Biochemist: The target is a carboxypeptidase family protein from Kordia.

Target sequence: MNTSALYCSVTDTLGEPLPGVTLMLQNKSKSDSMPITHVTNAKGKSTFADLMPSEYEITVSMVGFQTIKRILTISVNRDLYESFVMQTAPVRE

Starting minibinder: MEEIVKKAEEYLKKNKGKSIGKKVELKSYEEVKDFLDGSEHPKNLKPFLEEFSGPNVIVRAFKRKRSIIIYAIERENGKYYLQVLGYFKL

Predicted structure:
């Protein structure tokens, strides 16, 4: 089967890489499948390899930041590059 | 910096034994090393972070230009998990 990679990069609004961000990737075409969960490395990056072509929803979350949700379309043999800029969240507790 | 140390201490005490962020499995030991090698502790925070570390969990910090990120790496059943404990602006 032909698969593709998703390359993710996460920064704050000042452009500083955010390590430890949770990236949860859910295949929208197979909603009963388990989501794939990754975490950004020390440079604010993570790669999802060997993704089947489909529509996915990615959830980008970290303590102290507003959660980002984005719909992504993965095509056959076409790697995707996505950048996320996270905004801080007000303290609610 | 002293204020940030106080906030980190309060945060860890308040959340000790609780999941603050979701645990996320690290894919390999190389990814664990990436986090550990990339961490720079504020000097006055290191003894505090070591207090909350144990045989199967290490608590460390990423010091960034304008913030500090506190995290734990836990070893469980031969696998490694990352959990972000807090984010603190400088």
């Amino acid at each position: 089967m032909n698969t593709s990679a998703l390359y993710c990069s996460v920064t704050d609004t000042l452009g500083e890489p955010l390590p430890g961000v949770t990236l949860m990737l859910q295949n929208k075409s197979k909603s009963d499948s388990m989501p794939i969960t990754h975490v950004t490395n020390a440079k604010g990056k993570s790669t999802f390899a060997d993704l089947m072509p489909s529509e996915y929803e990615i959830t980008v979350s970290m303590v102290g930041f507003q959660t980002i949700k984005r719909i992504l379309t993965i095509s056959v043999n076409r790697d995707l590059y996505e950048s996320f800029v996270m905004q801080t969240a007000p303290v609610r507790e | 910096m002293e204020e940030i140390v106080k906030k980190a201490e309060e945060y860890l005490k308040k959340n000790k034994g609780k999941s603050i962020g979701k645990k996320v499995e690290l894919k390999s030991y190389e990814e664990v090393k990436d986090f550990l090698d990339g961490s720079e502790h504020p000097k006055n925070l290191k003894p505090f972070l070591e207090e909350f570390s144990g045989p199967n969990v290490i608590v460390r910090a990423f010091k960034r230009k304008r913030s500090i990120i506190i995290y734990a790496i836990e070893r469980e059943n031969g696998k490694y998990y990352l959990q972000v404990l807090g984010y603190f602006k400088l």

Structural biologist: Every structure and effect here comes from a model's computed assessment of the interface, not from measurement.

Biochemist: With the starting binder as the reference, what comes of mutating phenylalanine 62 to aspartate, arginine 66 to glutamine and tyrosine 87 to arginine?

Structural biologist: Predicted affinity falls sharply. In the reference, Phe62 rests on the target's Pro19 and Ala42, Arg66 on its Leu14, and Tyr87 on its Phe65. Charges probably suit those nonpolar partners less than aromatic rings do, but the model cannot place this design reliably, so its contacts are unknown.

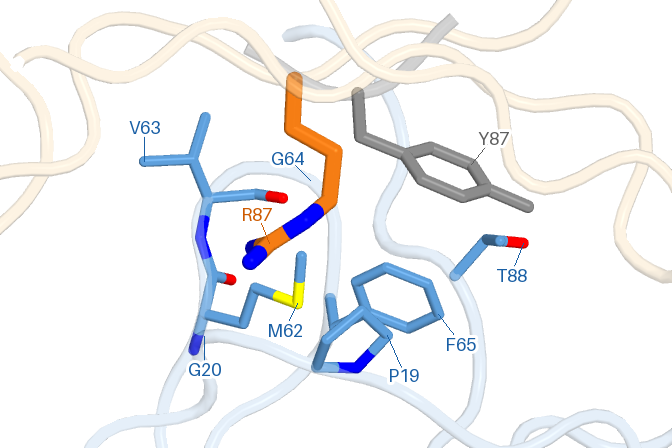
Tyrosine 87 to arginine, overlaid on the reference pose, with the old side chain gray, the new one orange and target residues, including Val63 and Phe65, blue. Throughout, dashed lines are the polar contacts of just the one model drawn; the text follows the consensus of the predictions, so the two can differ.

Biochemist: What about lysine 14 to tyrosine, phenylalanine 35 to asparagine and valine 84 to methionine?

Structural biologist: That design ranks far lower. Phe35, on the binder's second helix, covers the target's Pro19, Gly20, Val39 and Asn41. Val84, on the third strand, meets the target's Gly20, Met62 and Val63, while Lys14 only grazes its Glu93. Losing the ring or crowding the valine's site could explain why no dependable pose emerges.

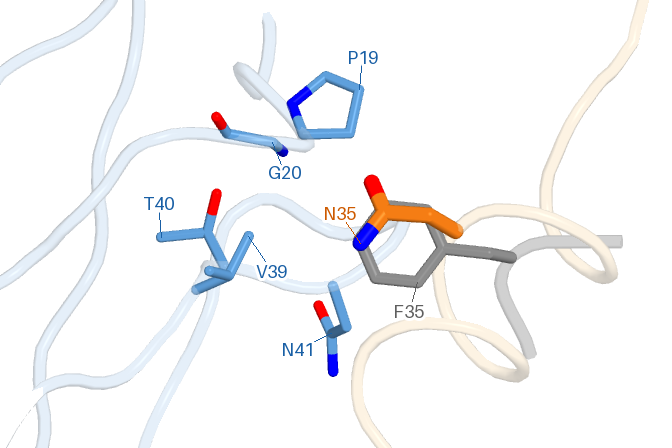
Phenylalanine 35 to asparagine, with target Pro19, Gly20, Val39 and Asn41.

Biochemist: And arginine 64 to histidine, leucine 82 to tryptophan and valine 84 to threonine?

Structural biologist: The modelled interface deteriorates badly, leaving the binder's position uncertain. Its loop residue Arg64 forms salt bridges with target Asp12 and Glu16, and hydrogen bonds to the backbone of Glu16 and Pro17. Histidine, shorter and mostly neutral, is unlikely to do the same. Tryptophan also adds bulk where Leu82 meets target Val39, and threonine adds polarity to a nonpolar contact.

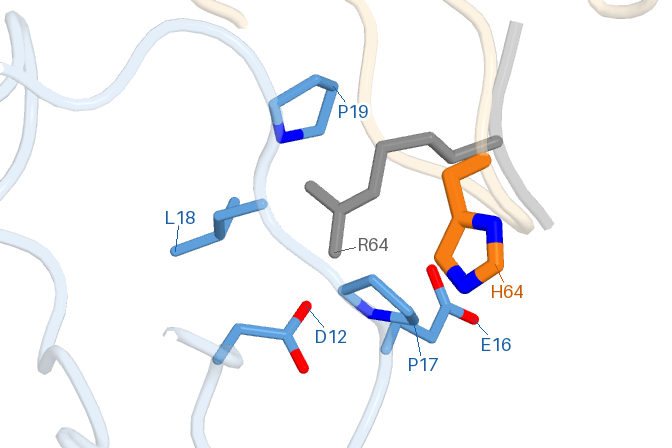
Arginine 64 to histidine, overlaid on the reference pose, with target Asp12, Glu16 and Pro17.

Biochemist: How do leucine 26 to arginine, phenylalanine 35 to tryptophan and phenylalanine 62 to methionine fare?

Structural biologist: Together they are predicted to be very damaging. The binder's Leu26 has no consistent target contact, but both phenylalanines lie against the target's Pro19. A larger ring and a flexible chain may spoil that fit, though there is no trustworthy pose to confirm it.

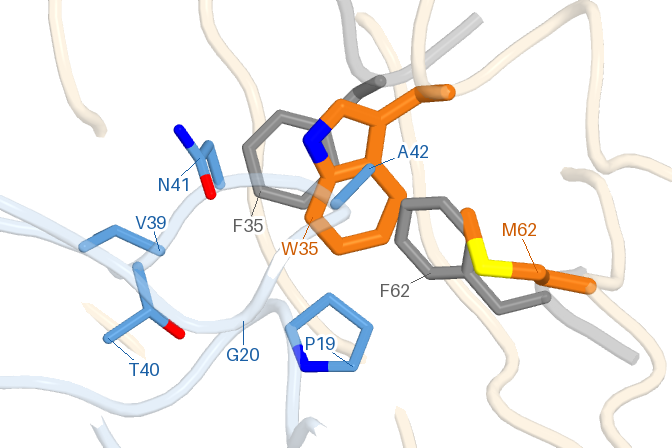
Phenylalanine 35 to tryptophan and phenylalanine 62 to methionine, with target Pro19, Val39 and Ala42.

Biochemist: What happens with tyrosine 11 to arginine, arginine 64 to glutamate and tyrosine 87 to leucine?

Structural biologist: By the model, this design is much less likely to bind, and its placement is unresolved. Glutamate would face the target's acidic Asp12 and Glu16, so repulsion is plausible. The binder also loses the ring against target Phe65 and the tyrosine that brushes target Val63.

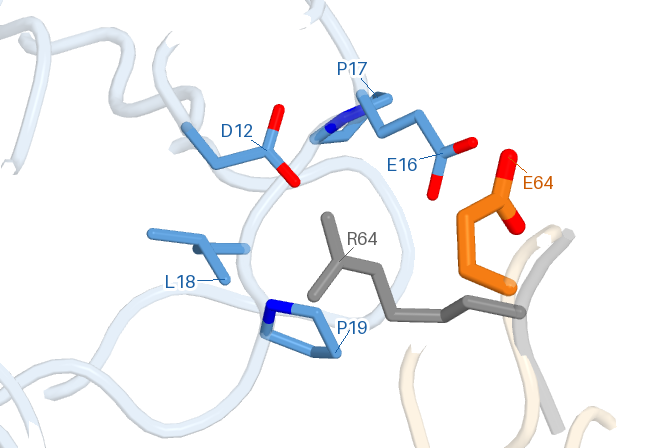
Arginine 64 to glutamate, overlaid on the reference pose, with target Asp12 and Glu16.

Biochemist: What about aspartate 34 to leucine with lysine 65 to histidine?

Structural biologist: Predicted affinity falls, and the pose becomes uncertain. Asp34, on the binder's second helix, hydrogen bonds to the backbone of target Ala42, which leucine's side chain cannot do. Lys65 only skims target Glu16, although its charge might help there.

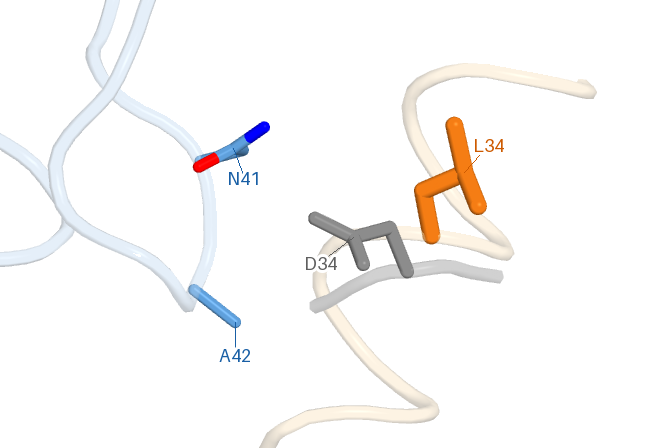
Aspartate 34 to leucine, with target Asn41 and Ala42.

Biochemist: And glutamate 31 to glutamine, phenylalanine 35 to tyrosine and arginine 64 to lysine?

Structural biologist: The design ranks lower and has no settled pose, conservative as the mutations are. The binder's Glu31 makes only slight contact with target Val39. Tyrosine adds a hydroxyl at a packed site, and lysine keeps the charge but lacks arginine's spread of hydrogen bond donors. Either could matter.

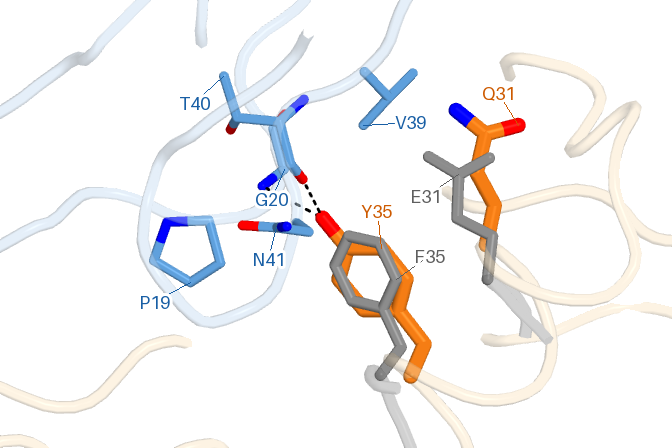
Phenylalanine 35 to tyrosine and glutamate 31 to glutamine, with target Pro19, Val39 and Asn41.

Biochemist: What follows from phenylalanine 35 to histidine, arginine 64 to lysine and tyrosine 87 to asparagine?

Structural biologist: A large fall in predicted affinity, with no reliable placement. Lysine again replaces arginine, now alongside more polar residues opposite the target's Val39 and Phe65. Weaker hydrophobic packing may explain the steeper decline.

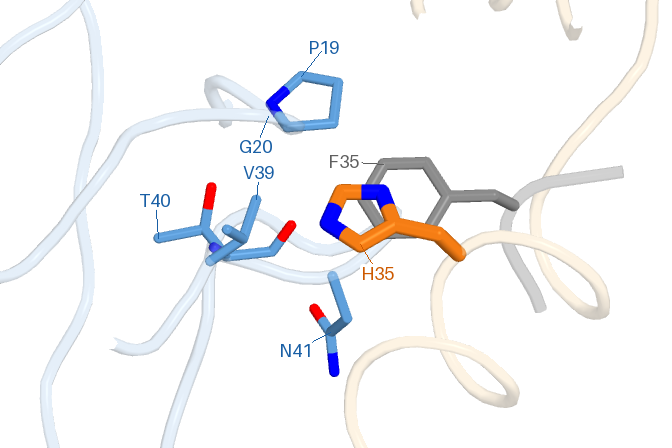
Phenylalanine 35 to histidine, with target Pro19, Gly20 and Val39.

Biochemist: How about aspartate 34 to histidine with phenylalanine 35 to tryptophan?

Structural biologist: The pair is predicted to be damaging. These helix neighbours supply the hydrogen bond to target Ala42 and the packing around target Val39. Larger side chains may disturb both, but the new arrangement is too uncertain to tell.

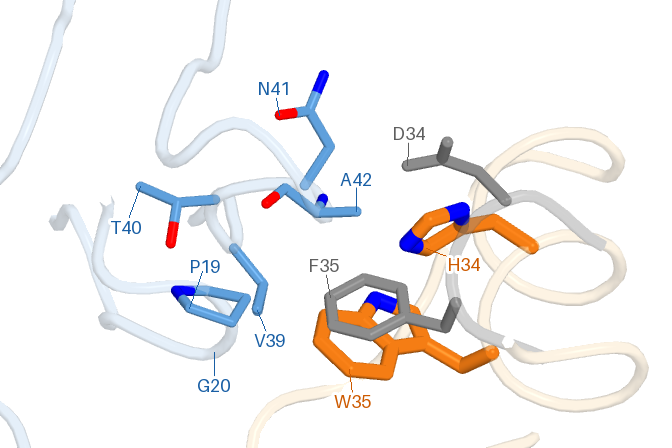
Phenylalanine 35 to tryptophan and aspartate 34 to histidine, with target Val39, Asn41 and Ala42.

Biochemist: And phenylalanine 62 to tryptophan, arginine 64 to valine and leucine 82 to glycine?

Structural biologist: The modelled interface deteriorates severely, and no clear pose remains. Valine cannot form arginine's salt bridges, glycine leaves no side chain against target Val39, and tryptophan may crowd target Pro19. The starting binder is still the reference.

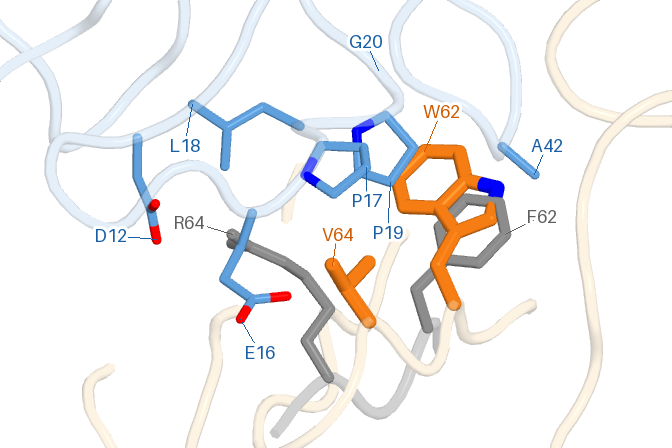
Arginine 64 to valine and phenylalanine 62 to tryptophan, with target Asp12, Glu16, Pro19 and Ala42.

Biochemist: What about serine 19 to asparagine with lysine 22 to proline?

Structural biologist: Predicted affinity rises greatly, and this becomes the reference. Both sit in a binder loop. Ser19 has no regular partner, whereas Asn19 brushes target Val63 and Glu93. Position 22 trades a faint contact with target Met24 for one with Thr22, and the binder's Ile20 loses its packing against target Val63. These contacts hardly explain the gain. Proline might stiffen the loop, but neither mutation appears alone.

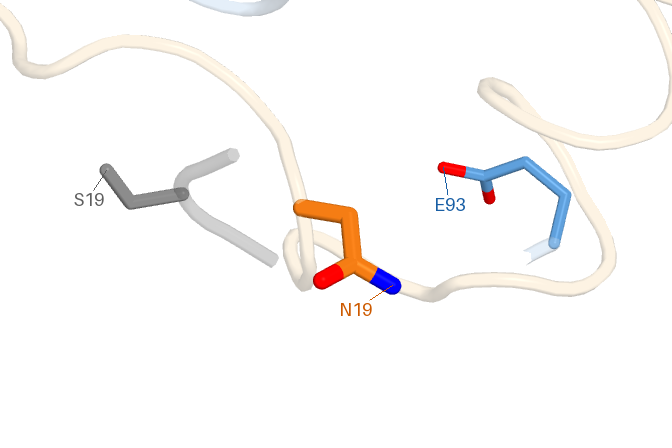
Serine 19 to asparagine, with the old binder overlaid on the new pose, and target Glu93.

Biochemist: On that reference, what do glutamate 31 to phenylalanine and aspartate 34 to phenylalanine do?

Structural biologist: They make binding much less likely, by the model, which finds no convincing pose. The binder's helix exchanges two acids for bulky rings, one near target Val39 and one at target Ala42. As with leucine and histidine at position 34, losing aspartate's hydrogen bond may contribute.

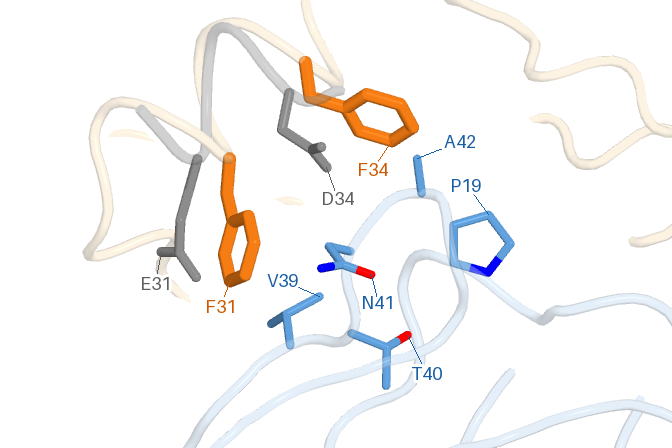
Glutamate 31 to phenylalanine and aspartate 34 to phenylalanine, with target Val39, Asn41 and Ala42.

Biochemist: And glycine 38 to asparagine, glutamate 50 to aspartate and leucine 82 to phenylalanine?

Structural biologist: The modelled interface improves, so all three join the reference. Asn38, on the binder's second helix, gains a contact with target Ala42. Phe82 keeps leucine's contact with target Val39 and also reaches Gly20, which the binder's Phe35 gives up. Position 50 has no steady partner either way. Fuller coverage by residues 38 and 82 may be the benefit.

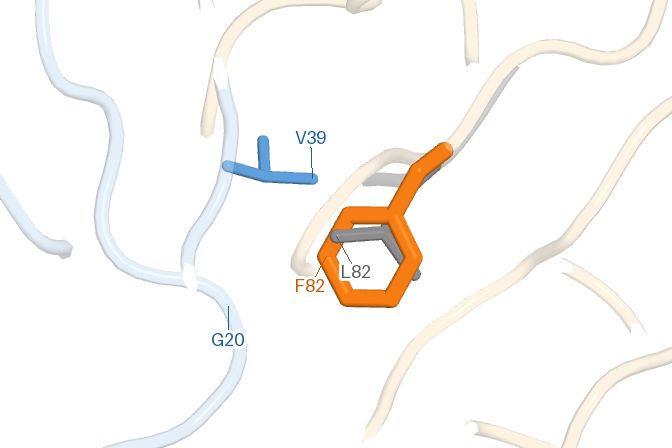
Leucine 82 to phenylalanine, with target Gly20 and Val39.

Biochemist: How do proline 22 to tyrosine and phenylalanine 62 to leucine fare?

Structural biologist: That design ranks far lower and cannot be placed with confidence. The binder's Pro22 only grazes target Thr22, so its value may lie in shaping the loop. Leucine stays hydrophobic but offers no flat ring to target Pro19 and Ala42. The two effects cannot be separated.

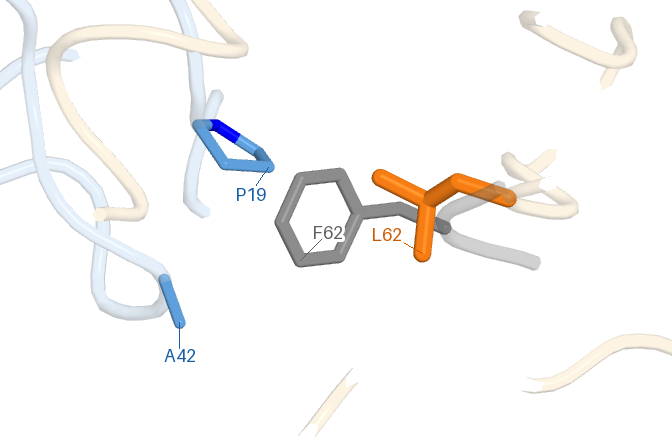
Phenylalanine 62 to leucine, overlaid on the reference pose, with target Pro19 and Ala42.

Biochemist: What about glutamate 74 to phenylalanine with valine 84 to alanine?

Structural biologist: Predicted affinity falls. Where the binder's Val84 nestles against target Gly20, Met62 and Val63, alanine just reaches Gly20 and Val63. Position 74 makes no lasting target contact in either form, so lost packing is the likelier cause, even though the binder's Pro22 now settles against target Thr22.

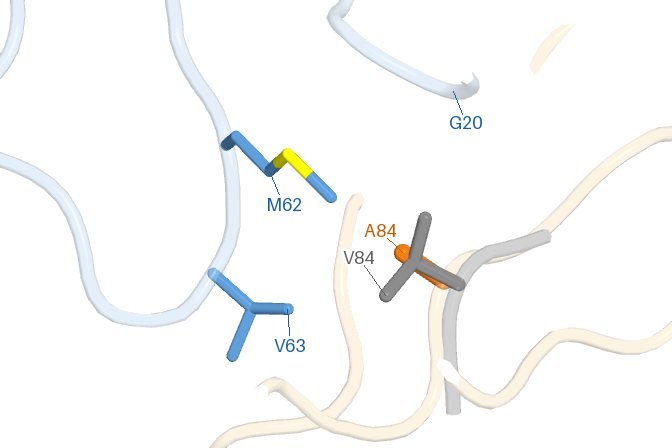
Valine 84 to alanine, with target Gly20, Met62 and Val63.

Biochemist: And glutamate 25 to lysine, arginine 66 to methionine and isoleucine 68 to valine?

Structural biologist: These are predicted to be advantageous and are carried into the reference. Binder positions 25 and 68 have no stable target contacts before or after. Arg66 by now only skims target Leu14 and Glu16, and Met66 skims Glu16 alone. Elsewhere, the binder's Asp34 gains packing against target Ala42, and its Phe35 regains target Gly20. The benefit may be indirect, with no clear link to any one mutation.

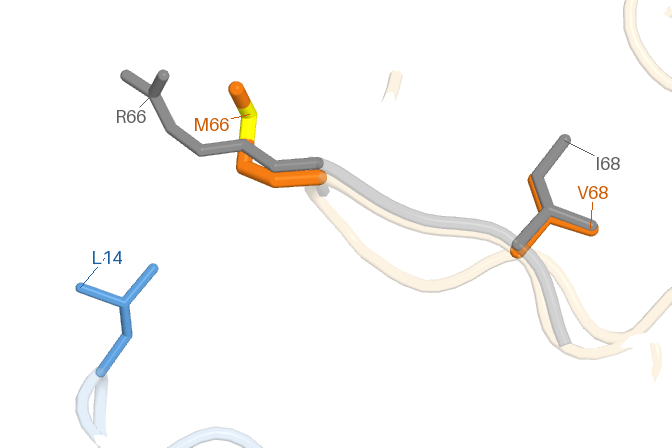
Arginine 66 to methionine and isoleucine 68 to valine, with target Leu14.

Biochemist: What happens with lysine 27 to tyrosine, phenylalanine 35 to valine and arginine 64 to lysine?

Structural biologist: The modelled interface deteriorates sharply, leaving no dependable pose. In the reference, the binder's Lys27 lies against target His38 and hydrogen bonds to the backbone of Thr47, which tyrosine may not reproduce. Valine probably covers less of target Gly20, Val39 and Asn41, and lysine is unlikely to match arginine's network.

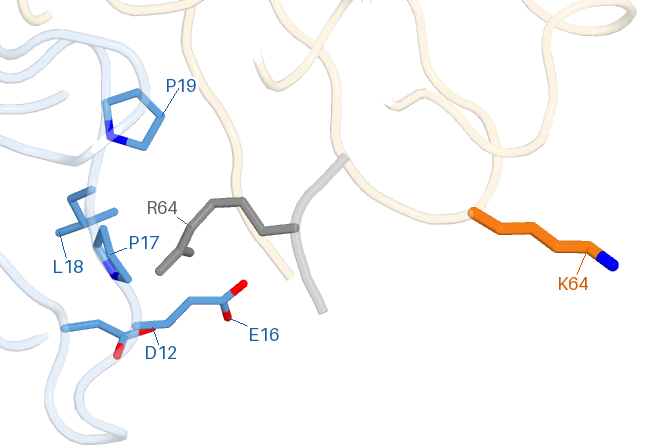
Arginine 64 to lysine, overlaid on the reference pose, with target Asp12, Glu16, Pro17 and Leu18.

Biochemist: Which design ranks highest overall?

Structural biologist: The current reference, which ranks far above the start and has a confidently predicted interface. It carries Asn19, Pro22, Lys25, Asn38, Asp50, Met66, Val68 and Phe82.

Its sequence: MEEIVKKAEEYLKKNKGKNIGPKVKLKSYEEVKDFLDNSEHPKNLKPFLDEFSGPNVIVRAFKRKMSVIIYAIERENGKYYFQVLGYFKL

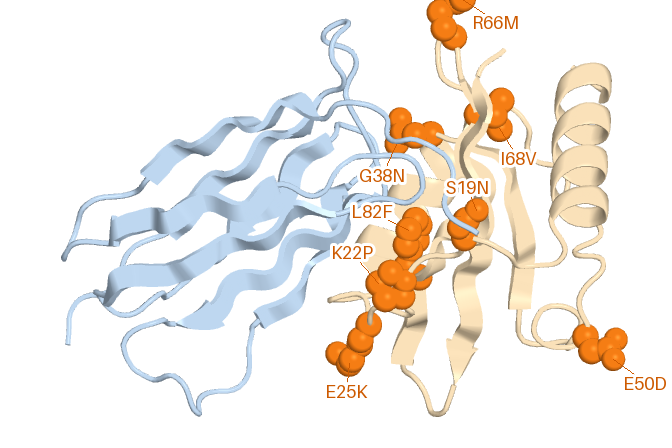
The whole final complex, with the target pale blue, the binder pale orange and side chains that differ from the start as orange spheres.

Biochemist: So what does this target want from a binder?

Structural biologist: The predictions favor hydrophobic cover over the target's Pro19, Gly20, Val39, Met62 and Val63. The binder supplies it with phenylalanines at 35, 62 and 82, plus Ile69 and Val84, while Tyr87 meets target Phe65 and Val24 lies along target Thr37 to Val39.

Around that patch, they favor binder Arg64 for the target's Asp12, Glu16 and nearby backbone, Asp34 and Asn38 for its Ala42, and Lys27 for its His38 and Thr47. The binder's Pro22 rests on target Thr22, and its Lys65 adds a backbone hydrogen bond to target Glu16.

They disfavor putting charged or polar groups on the hydrophobic patch, or shrinking Val84. Every design replacing the binder's Asp34, Phe35, Phe62 or Arg64 ranks lower, even with similar side chains, although mutations always come in groups, so individual roles remain inferences. The predicted gains come from keeping those residues while adjusting the loops and packing around them.